# Antibody Fv variants against a glutaredoxin domain-containing protein

The target is a glutaredoxin domain-containing protein from Caudoviricetes.

Target sequence: MVKVYSKYNCKNCKQVKRLLKFSEIDYVEINVEDNEEAFKYVKEELGFSNLPVIVAQDVEPFEFNSIKVNEFVKSHAHG

Starting Fv, with VH and VL each numbered sequentially: VH: QITLKESGPTLVKPTQTLTLTCTFSGFSLTTKFMGVSWIRQPPGKALEWLASILSEDIIQYNPSLKSRLTVTKDTSKNQVVLTMTNMDPVDTATYYCARVDLILLDYWGQGTLVTVSS VL: DIQMTQSPSSLSTSVGDRVTITCRASQDIEKALAWYQQKPGKAPKLLIYDATTLQSGVASRFSGSGSGTDFTFTISSLQPEDVATYFCQQYYGSHWTFGQGTKLEIK

All structures and binding changes here are computed predictions, not laboratory measurements.

## Along the target helix from Lys14 to Phe22

Round 1. VH Leu54, in CDR-H2, rests against target Phe22. Is binding gained or reduced with VH p.Leu54Gly?

Prediction: Greatly reduced. The variant cannot be placed reliably on the target, so its contacts are unknown. Glycine probably removes hydrophobic cover from the aromatic ring and loosens the loop. The starting design remains the template, the best design so far, on which each mutation is made.

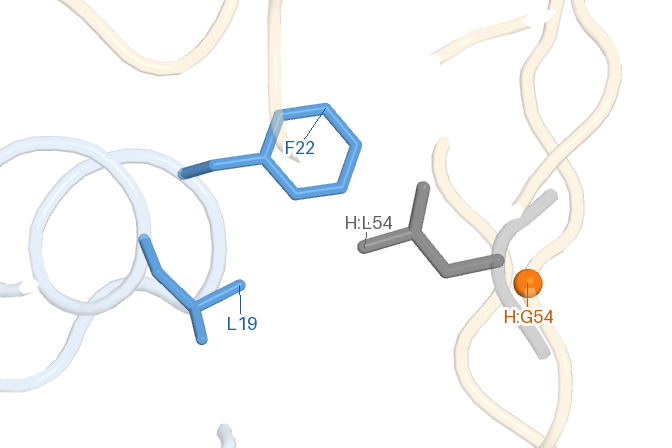
VH p.Leu54Gly is laid onto the template's pose near target Leu19 and Phe22, with the old residue gray, the new one orange and target residues blue. Throughout, dashed lines are the polar contacts of just the one model drawn; the description keeps to bonds found in a majority of the models.

Round 2. VL Asp50, in CDR-L2, forms salt bridges with target Lys14 and Arg18. What effect does VL p.Asp50Gly have on affinity?

Prediction: Computed affinity falls steeply, and no dependable pose emerges. The likely cause is that these neighboring positive charges lose their acidic partner. The template keeps Asp50.

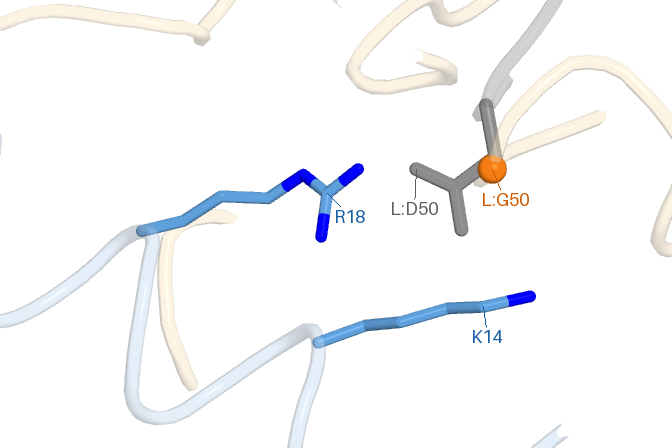
VL p.Asp50Gly is shown with target Lys14 and Arg18.

Round 3. VH Phe33, in CDR-H1, lies against target Leu19, Ser66 and Val69. How does VH p.Phe33Gln look for binding?

Prediction: Unremarkable, with modelled binding about the same. Glutamine gives up the ring's packing and hydrogen-bonds to target Asn70, so one interaction may offset the other. Phe33 stays.

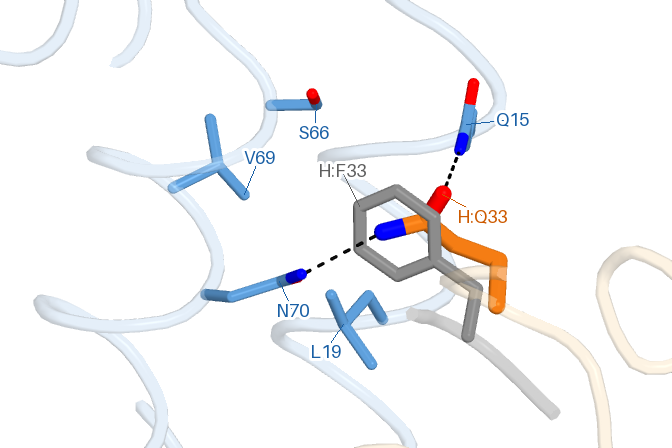
VH p.Phe33Gln is shown among target Gln15, Leu19, Ser66, Val69 and Asn70.

Round 4. VH Ile103, in CDR-H3, contacts target Arg18 and Phe22. Is there any binding penalty from VH p.Ile103Met?

Prediction: None; a bonus is expected. Methionine keeps both contacts and also reaches target Leu19. That extra reach need not be the cause, since shedding isoleucine's branch next to the backbone may simply ease the fit against the helix. Met103 enters the template.

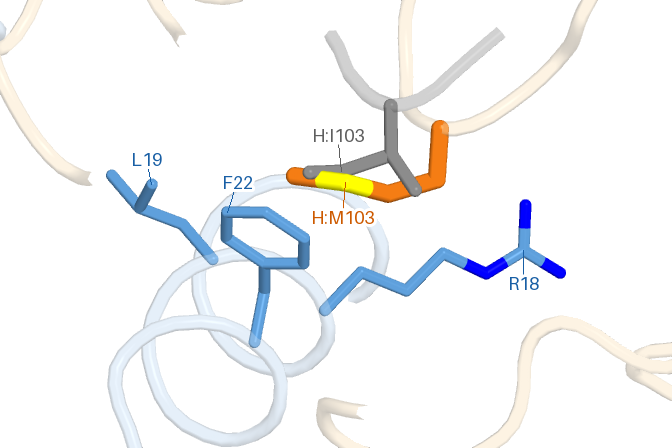
VH p.Ile103Met is shown beside target Arg18, Leu19 and Phe22.

## Around target Lys21, Phe22 and Glu24

Round 5. VL Gly93, in CDR-L3, only grazes target Lys21 and Phe22. Is binding gained or reduced with VL p.Gly93Val?

Prediction: Reduced. Valine finds no lasting contact with the target, but other contacts shift. Hydrogen bonds involving backbone atoms form between VH Glu56 and target Lys74, and between VH Leu102 and target Arg18. Meanwhile VH Ile58 leaves target Ser23, and VH Gln60 leaves target Glu24. A branched side chain may strain the loop and alter how the Fv sits. The template is unchanged.

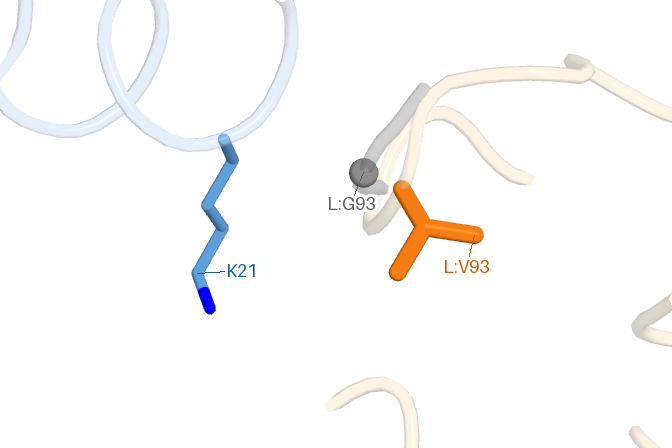
VL p.Gly93Val is shown near target Lys21.

Round 6. At the same lightly engaged glycine, what does VL p.Gly93Ser do to affinity?

Prediction: There is no discernible effect on computed affinity. Serine also makes no stable target contact, which suggests that the position accepts a small residue but gains nothing from a hydroxyl. Gly93 stays.

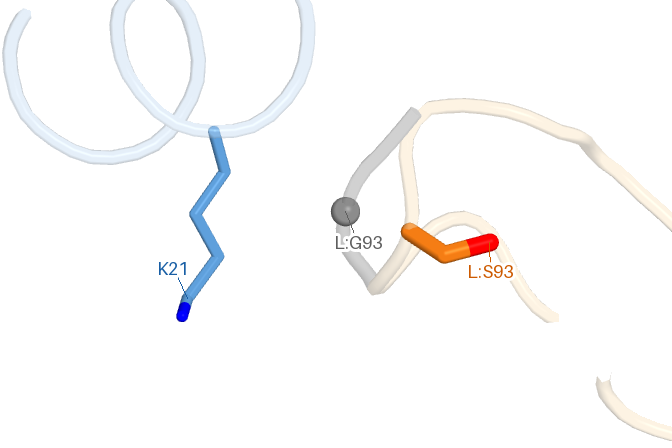
VL p.Gly93Ser is shown near target Lys21.

Round 7. VL Tyr92, in CDR-L3, lies along target Lys21 and hydrogen-bonds to it. How does VL p.Tyr92Phe look for binding?

Prediction: Unremarkable, with little change expected. Phenylalanine retains the packing but loses the hydrogen bond, so that bond apparently contributes little, perhaps because water can satisfy the lysine just as well. The template keeps Tyr92.

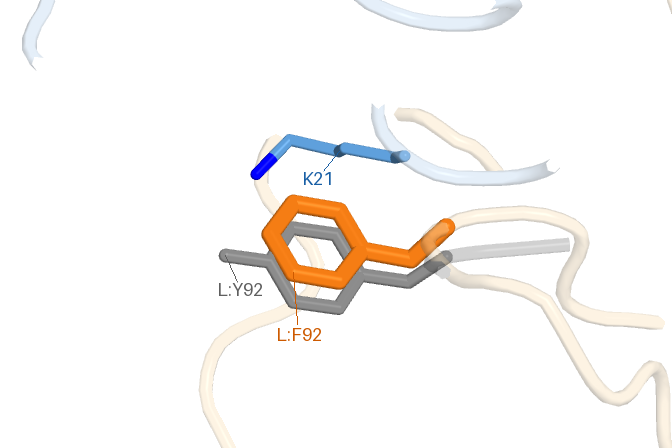
VL p.Tyr92Phe is shown alongside target Lys21.

Round 8. VH Gln60, in CDR-H2, hydrogen-bonds to the backbone of target Phe22 and touches both that residue and target Glu24. Any binding penalty from VH p.Gln60Leu?

Prediction: Yes, a heavy one. Leucine still touches target Phe22 but cannot supply the hydrogen bond. VH Ile58 comes away from target Phe22 and Ser23, while VH Phe33 picks up target Phe64 and Ser66. The glutamine amide probably holds CDR-H2 in register at the end of the helix. Gln60 is retained.

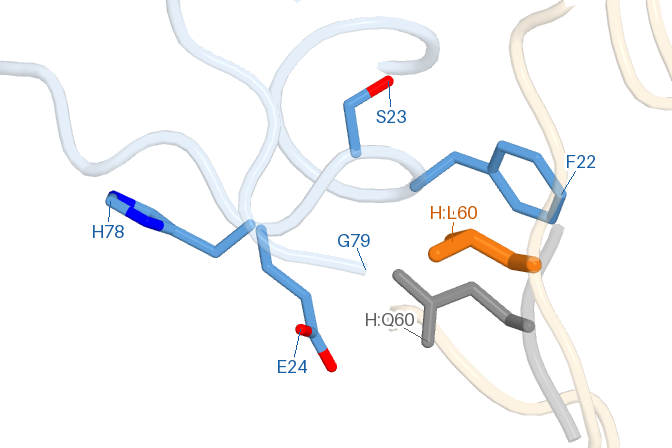
VH p.Gln60Leu is shown with target Phe22, Ser23, Glu24, His78 and Gly79.

Round 9. VL Ser94, in CDR-L3, sits against target Phe22 and Glu24 and hydrogen-bonds to the latter. Is binding gained or reduced with VL p.Ser94Asp?

Prediction: Reduced. Aspartate touches the same residues, but replaces a hydrogen-bond donor with a negative charge close to target Glu24. Repulsion is the likely cost, and a new hydrogen bond from VH Gln60 to that glutamate does not make up for it. Ser94 stays.

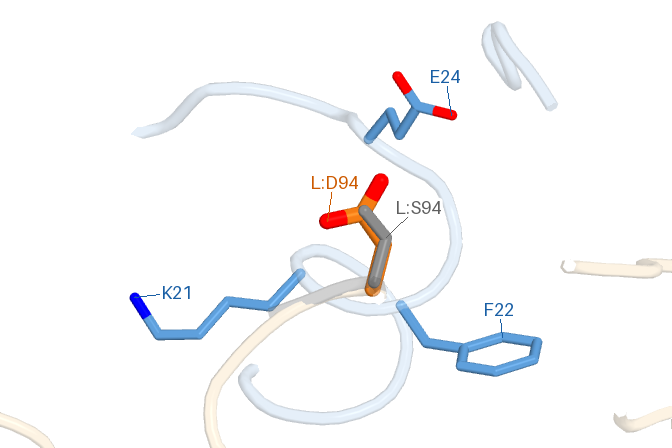
VL p.Ser94Asp is shown beside target Lys21, Phe22 and Glu24.

## Across the faces of the target helices

Round 10. VH Met103 spans target Arg18, Leu19 and Phe22. How does VH p.Met103Leu affect affinity?

Prediction: Modelled affinity shows no discernible change. Leucine contacts target Arg18 and Phe22 but misses Leu19, so that contact appears dispensable. Neither leucine nor methionine branches at the beta carbon as isoleucine does, which supports shape as the explanation for round 4. The template keeps Met103.

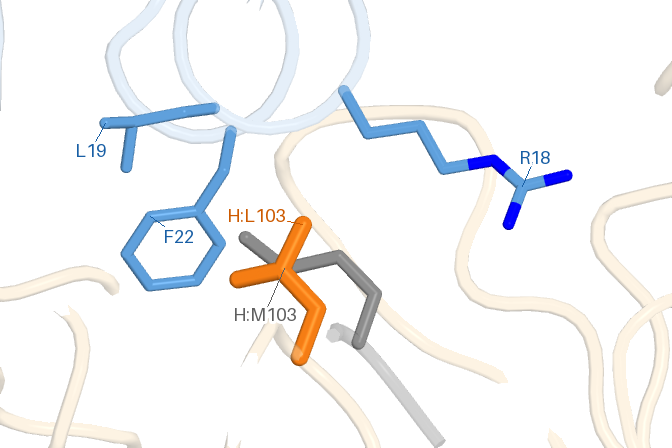
VH p.Met103Leu is shown with target Arg18, Leu19 and Phe22.

Round 11. In the template, VH Lys32 of CDR-H1 leans on target Ser66. How does VH p.Lys32Pro look for binding?

Prediction: Promising, as computed binding improves. Proline touches the same serine, and VH Gln60 loses its contact with target Glu24, so the contacts do not explain the gain. Proline may stiffen the loop in a useful shape, or removing a positive charge may help. Pro32 is carried forward.

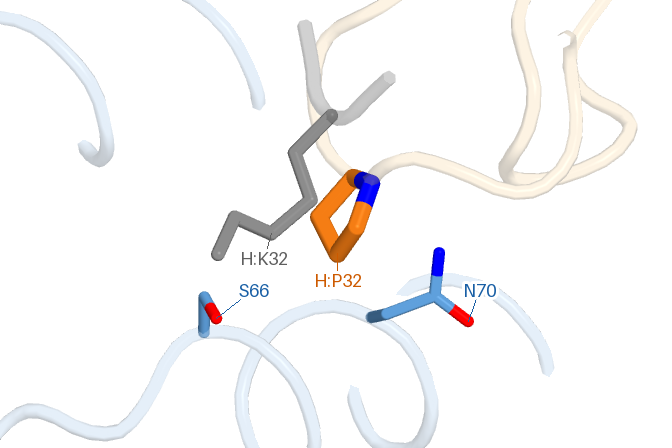
VH p.Lys32Pro is shown near target Ser66 and Asn70.

Round 12. VL Tyr91, in CDR-L3, rests on target Arg18. Does VL p.Tyr91Trp carry a binding penalty?

Prediction: Yes, a penalty is expected. Tryptophan still meets the arginine, which also gains a backbone-mediated hydrogen bond with VH Leu102. These contacts offer no clear cause, though the larger ring may fit less comfortably. Tyr91 stays.

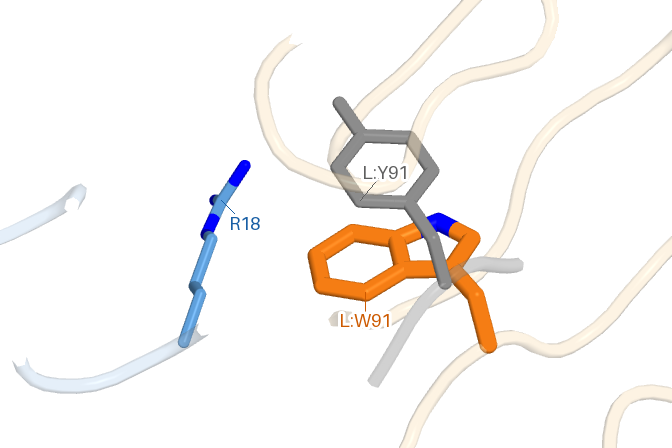
VL p.Tyr91Trp is shown beside target Arg18.

Round 13. VH Ser52, in CDR-H2, sits against target Phe22. Is binding gained or reduced with VH p.Ser52Trp?

Prediction: Sharply reduced. No trustworthy complex is available to inspect. Both VH and VL already surround target Phe22, so there is probably no room for an indole in place of serine. The template keeps Ser52.

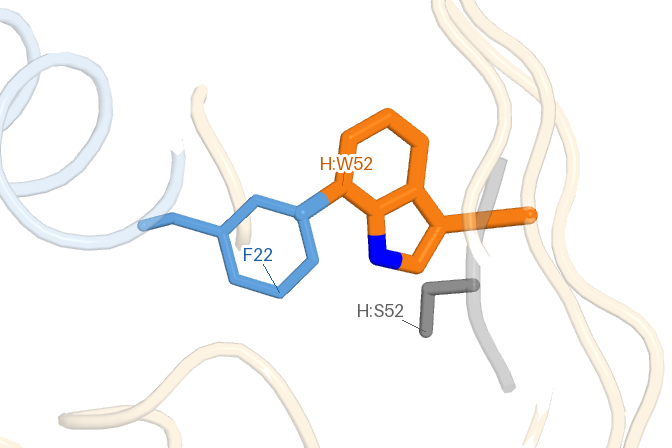
VH p.Ser52Trp is shown with target Phe22.

## VL and the target's basic patch

Round 14. VL Lys31, in CDR-L1, makes only glancing contact with target Arg18. What is the effect of VL p.Lys31Asp on affinity?

Prediction: Computed affinity increases. Aspartate forms salt bridges with target Lys14 and Arg18. Farther away, VH Pro32 gains contact with target Ile67, and VH Phe33 with target Val16. Reversing the charge plausibly turns repulsion from this basic patch into attraction. Asp31 joins the template.

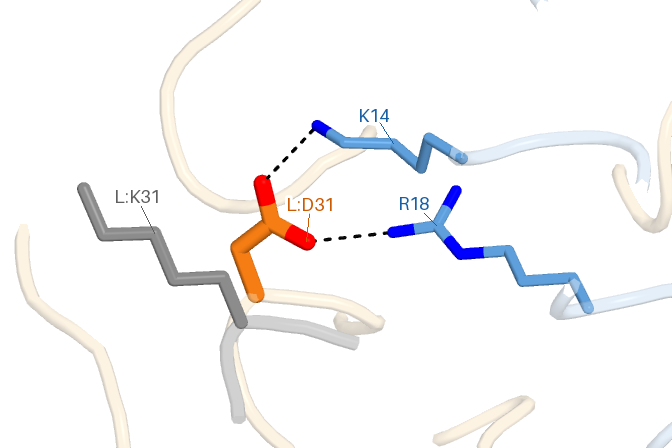
VL p.Lys31Asp is shown with target Lys14 and Arg18.

Round 15. VL Tyr92 still lies along target Lys21, hydrogen bond intact. How does VL p.Tyr92Glu look for binding?

Prediction: Unremarkable, with modelled binding holding level. A salt bridge to the lysine replaces the packing and hydrogen bond, apparently an even trade. Tyr92 remains.

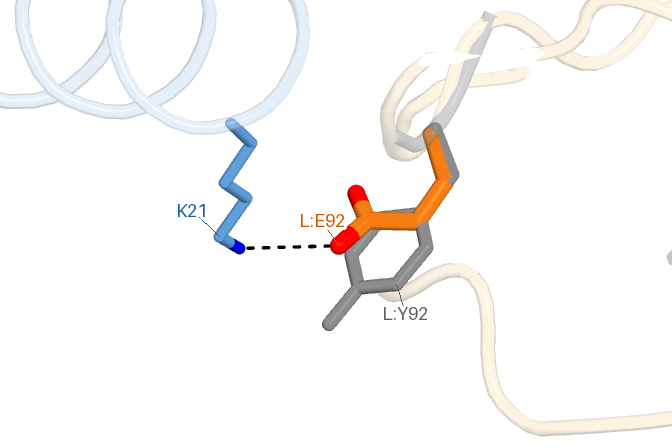
VL p.Tyr92Glu is shown next to target Lys21.

Round 16. VL Asp50 pairs with target Lys14 and Arg18, now alongside VL Asp31. Any binding penalty from VL p.Asp50Glu?

Prediction: None is expected, and no bonus either. Glutamate bridges only to target Lys14, while target Arg18 gains a salt bridge from VL Glu30 and contact with VL Ala32. Set beside the glycine result, this suggests that charge matters more than length here, at least with other acids nearby. The template keeps Asp50.

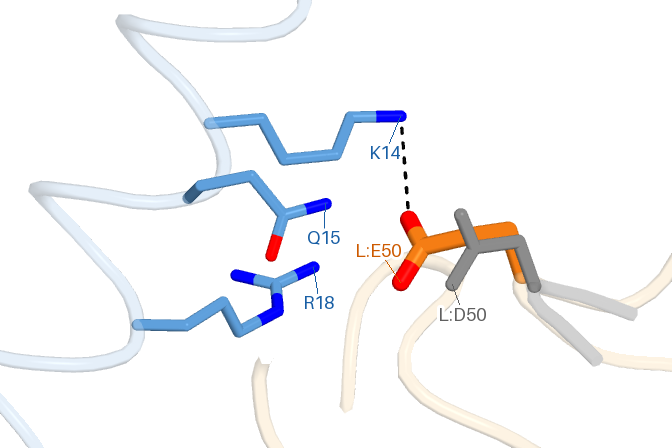
VL p.Asp50Glu is shown among target Lys14, Gln15 and Arg18.

## The whole interface

The best design of the series carries VH p.Lys32Pro + VH p.Ile103Met + VL p.Lys31Asp. Its predicted binding is far better than that of the starting Fv, and its interface is modelled with confidence.

Final sequence: VH: QITLKESGPTLVKPTQTLTLTCTFSGFSLTTPFMGVSWIRQPPGKALEWLASILSEDIIQYNPSLKSRLTVTKDTSKNQVVLTMTNMDPVDTATYYCARVDLMLLDYWGQGTLVTVSS VL: DIQMTQSPSSLSTSVGDRVTITCRASQDIEDALAWYQQKPGKAPKLLIYDATTLQSGVASRFSGSGSGTDFTFTISSLQPEDVATYFCQQYYGSHWTFGQGTKLEIK

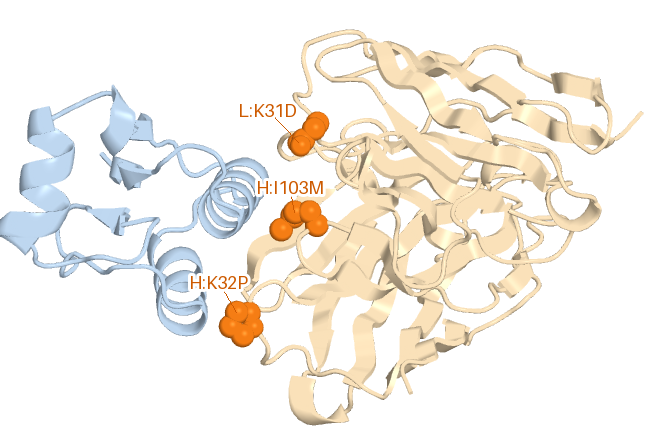
The final complex is shown with the target pale blue, the binder pale orange and the side chains that differ from the start as orange spheres.

The predictions favor a binder that fits closely around target Phe22. That means a small residue at VH 52, a hydrophobic one at VH 54, and glutamine at VH 60 to hydrogen-bond to the target backbone. At VH 103, methionine or leucine is preferred to isoleucine. VH Ile58 and VL Trp96 also line this site, although neither is varied here.

They also favor negative charge opposite target Lys14 and Arg18, supplied by aspartate at VL 31 and either acidic residue at VL 50. Tyrosine suits VL 91, serine suits VL 94 beside target Glu24, and proline is preferred to lysine at VH 32. There is more freedom at VL 92, which accepts an aromatic ring or glutamate against target Lys21, and at VH 33, which accepts phenylalanine or glutamine.

The predictions argue against added bulk at VH 52 or VL 91, valine in place of a small residue at VL 93, and an acid at VL 94. They also strongly disfavor replacing the VH Gln60 amide with a nonpolar group, or cutting VH Leu54 or VL Asp50 back to glycine.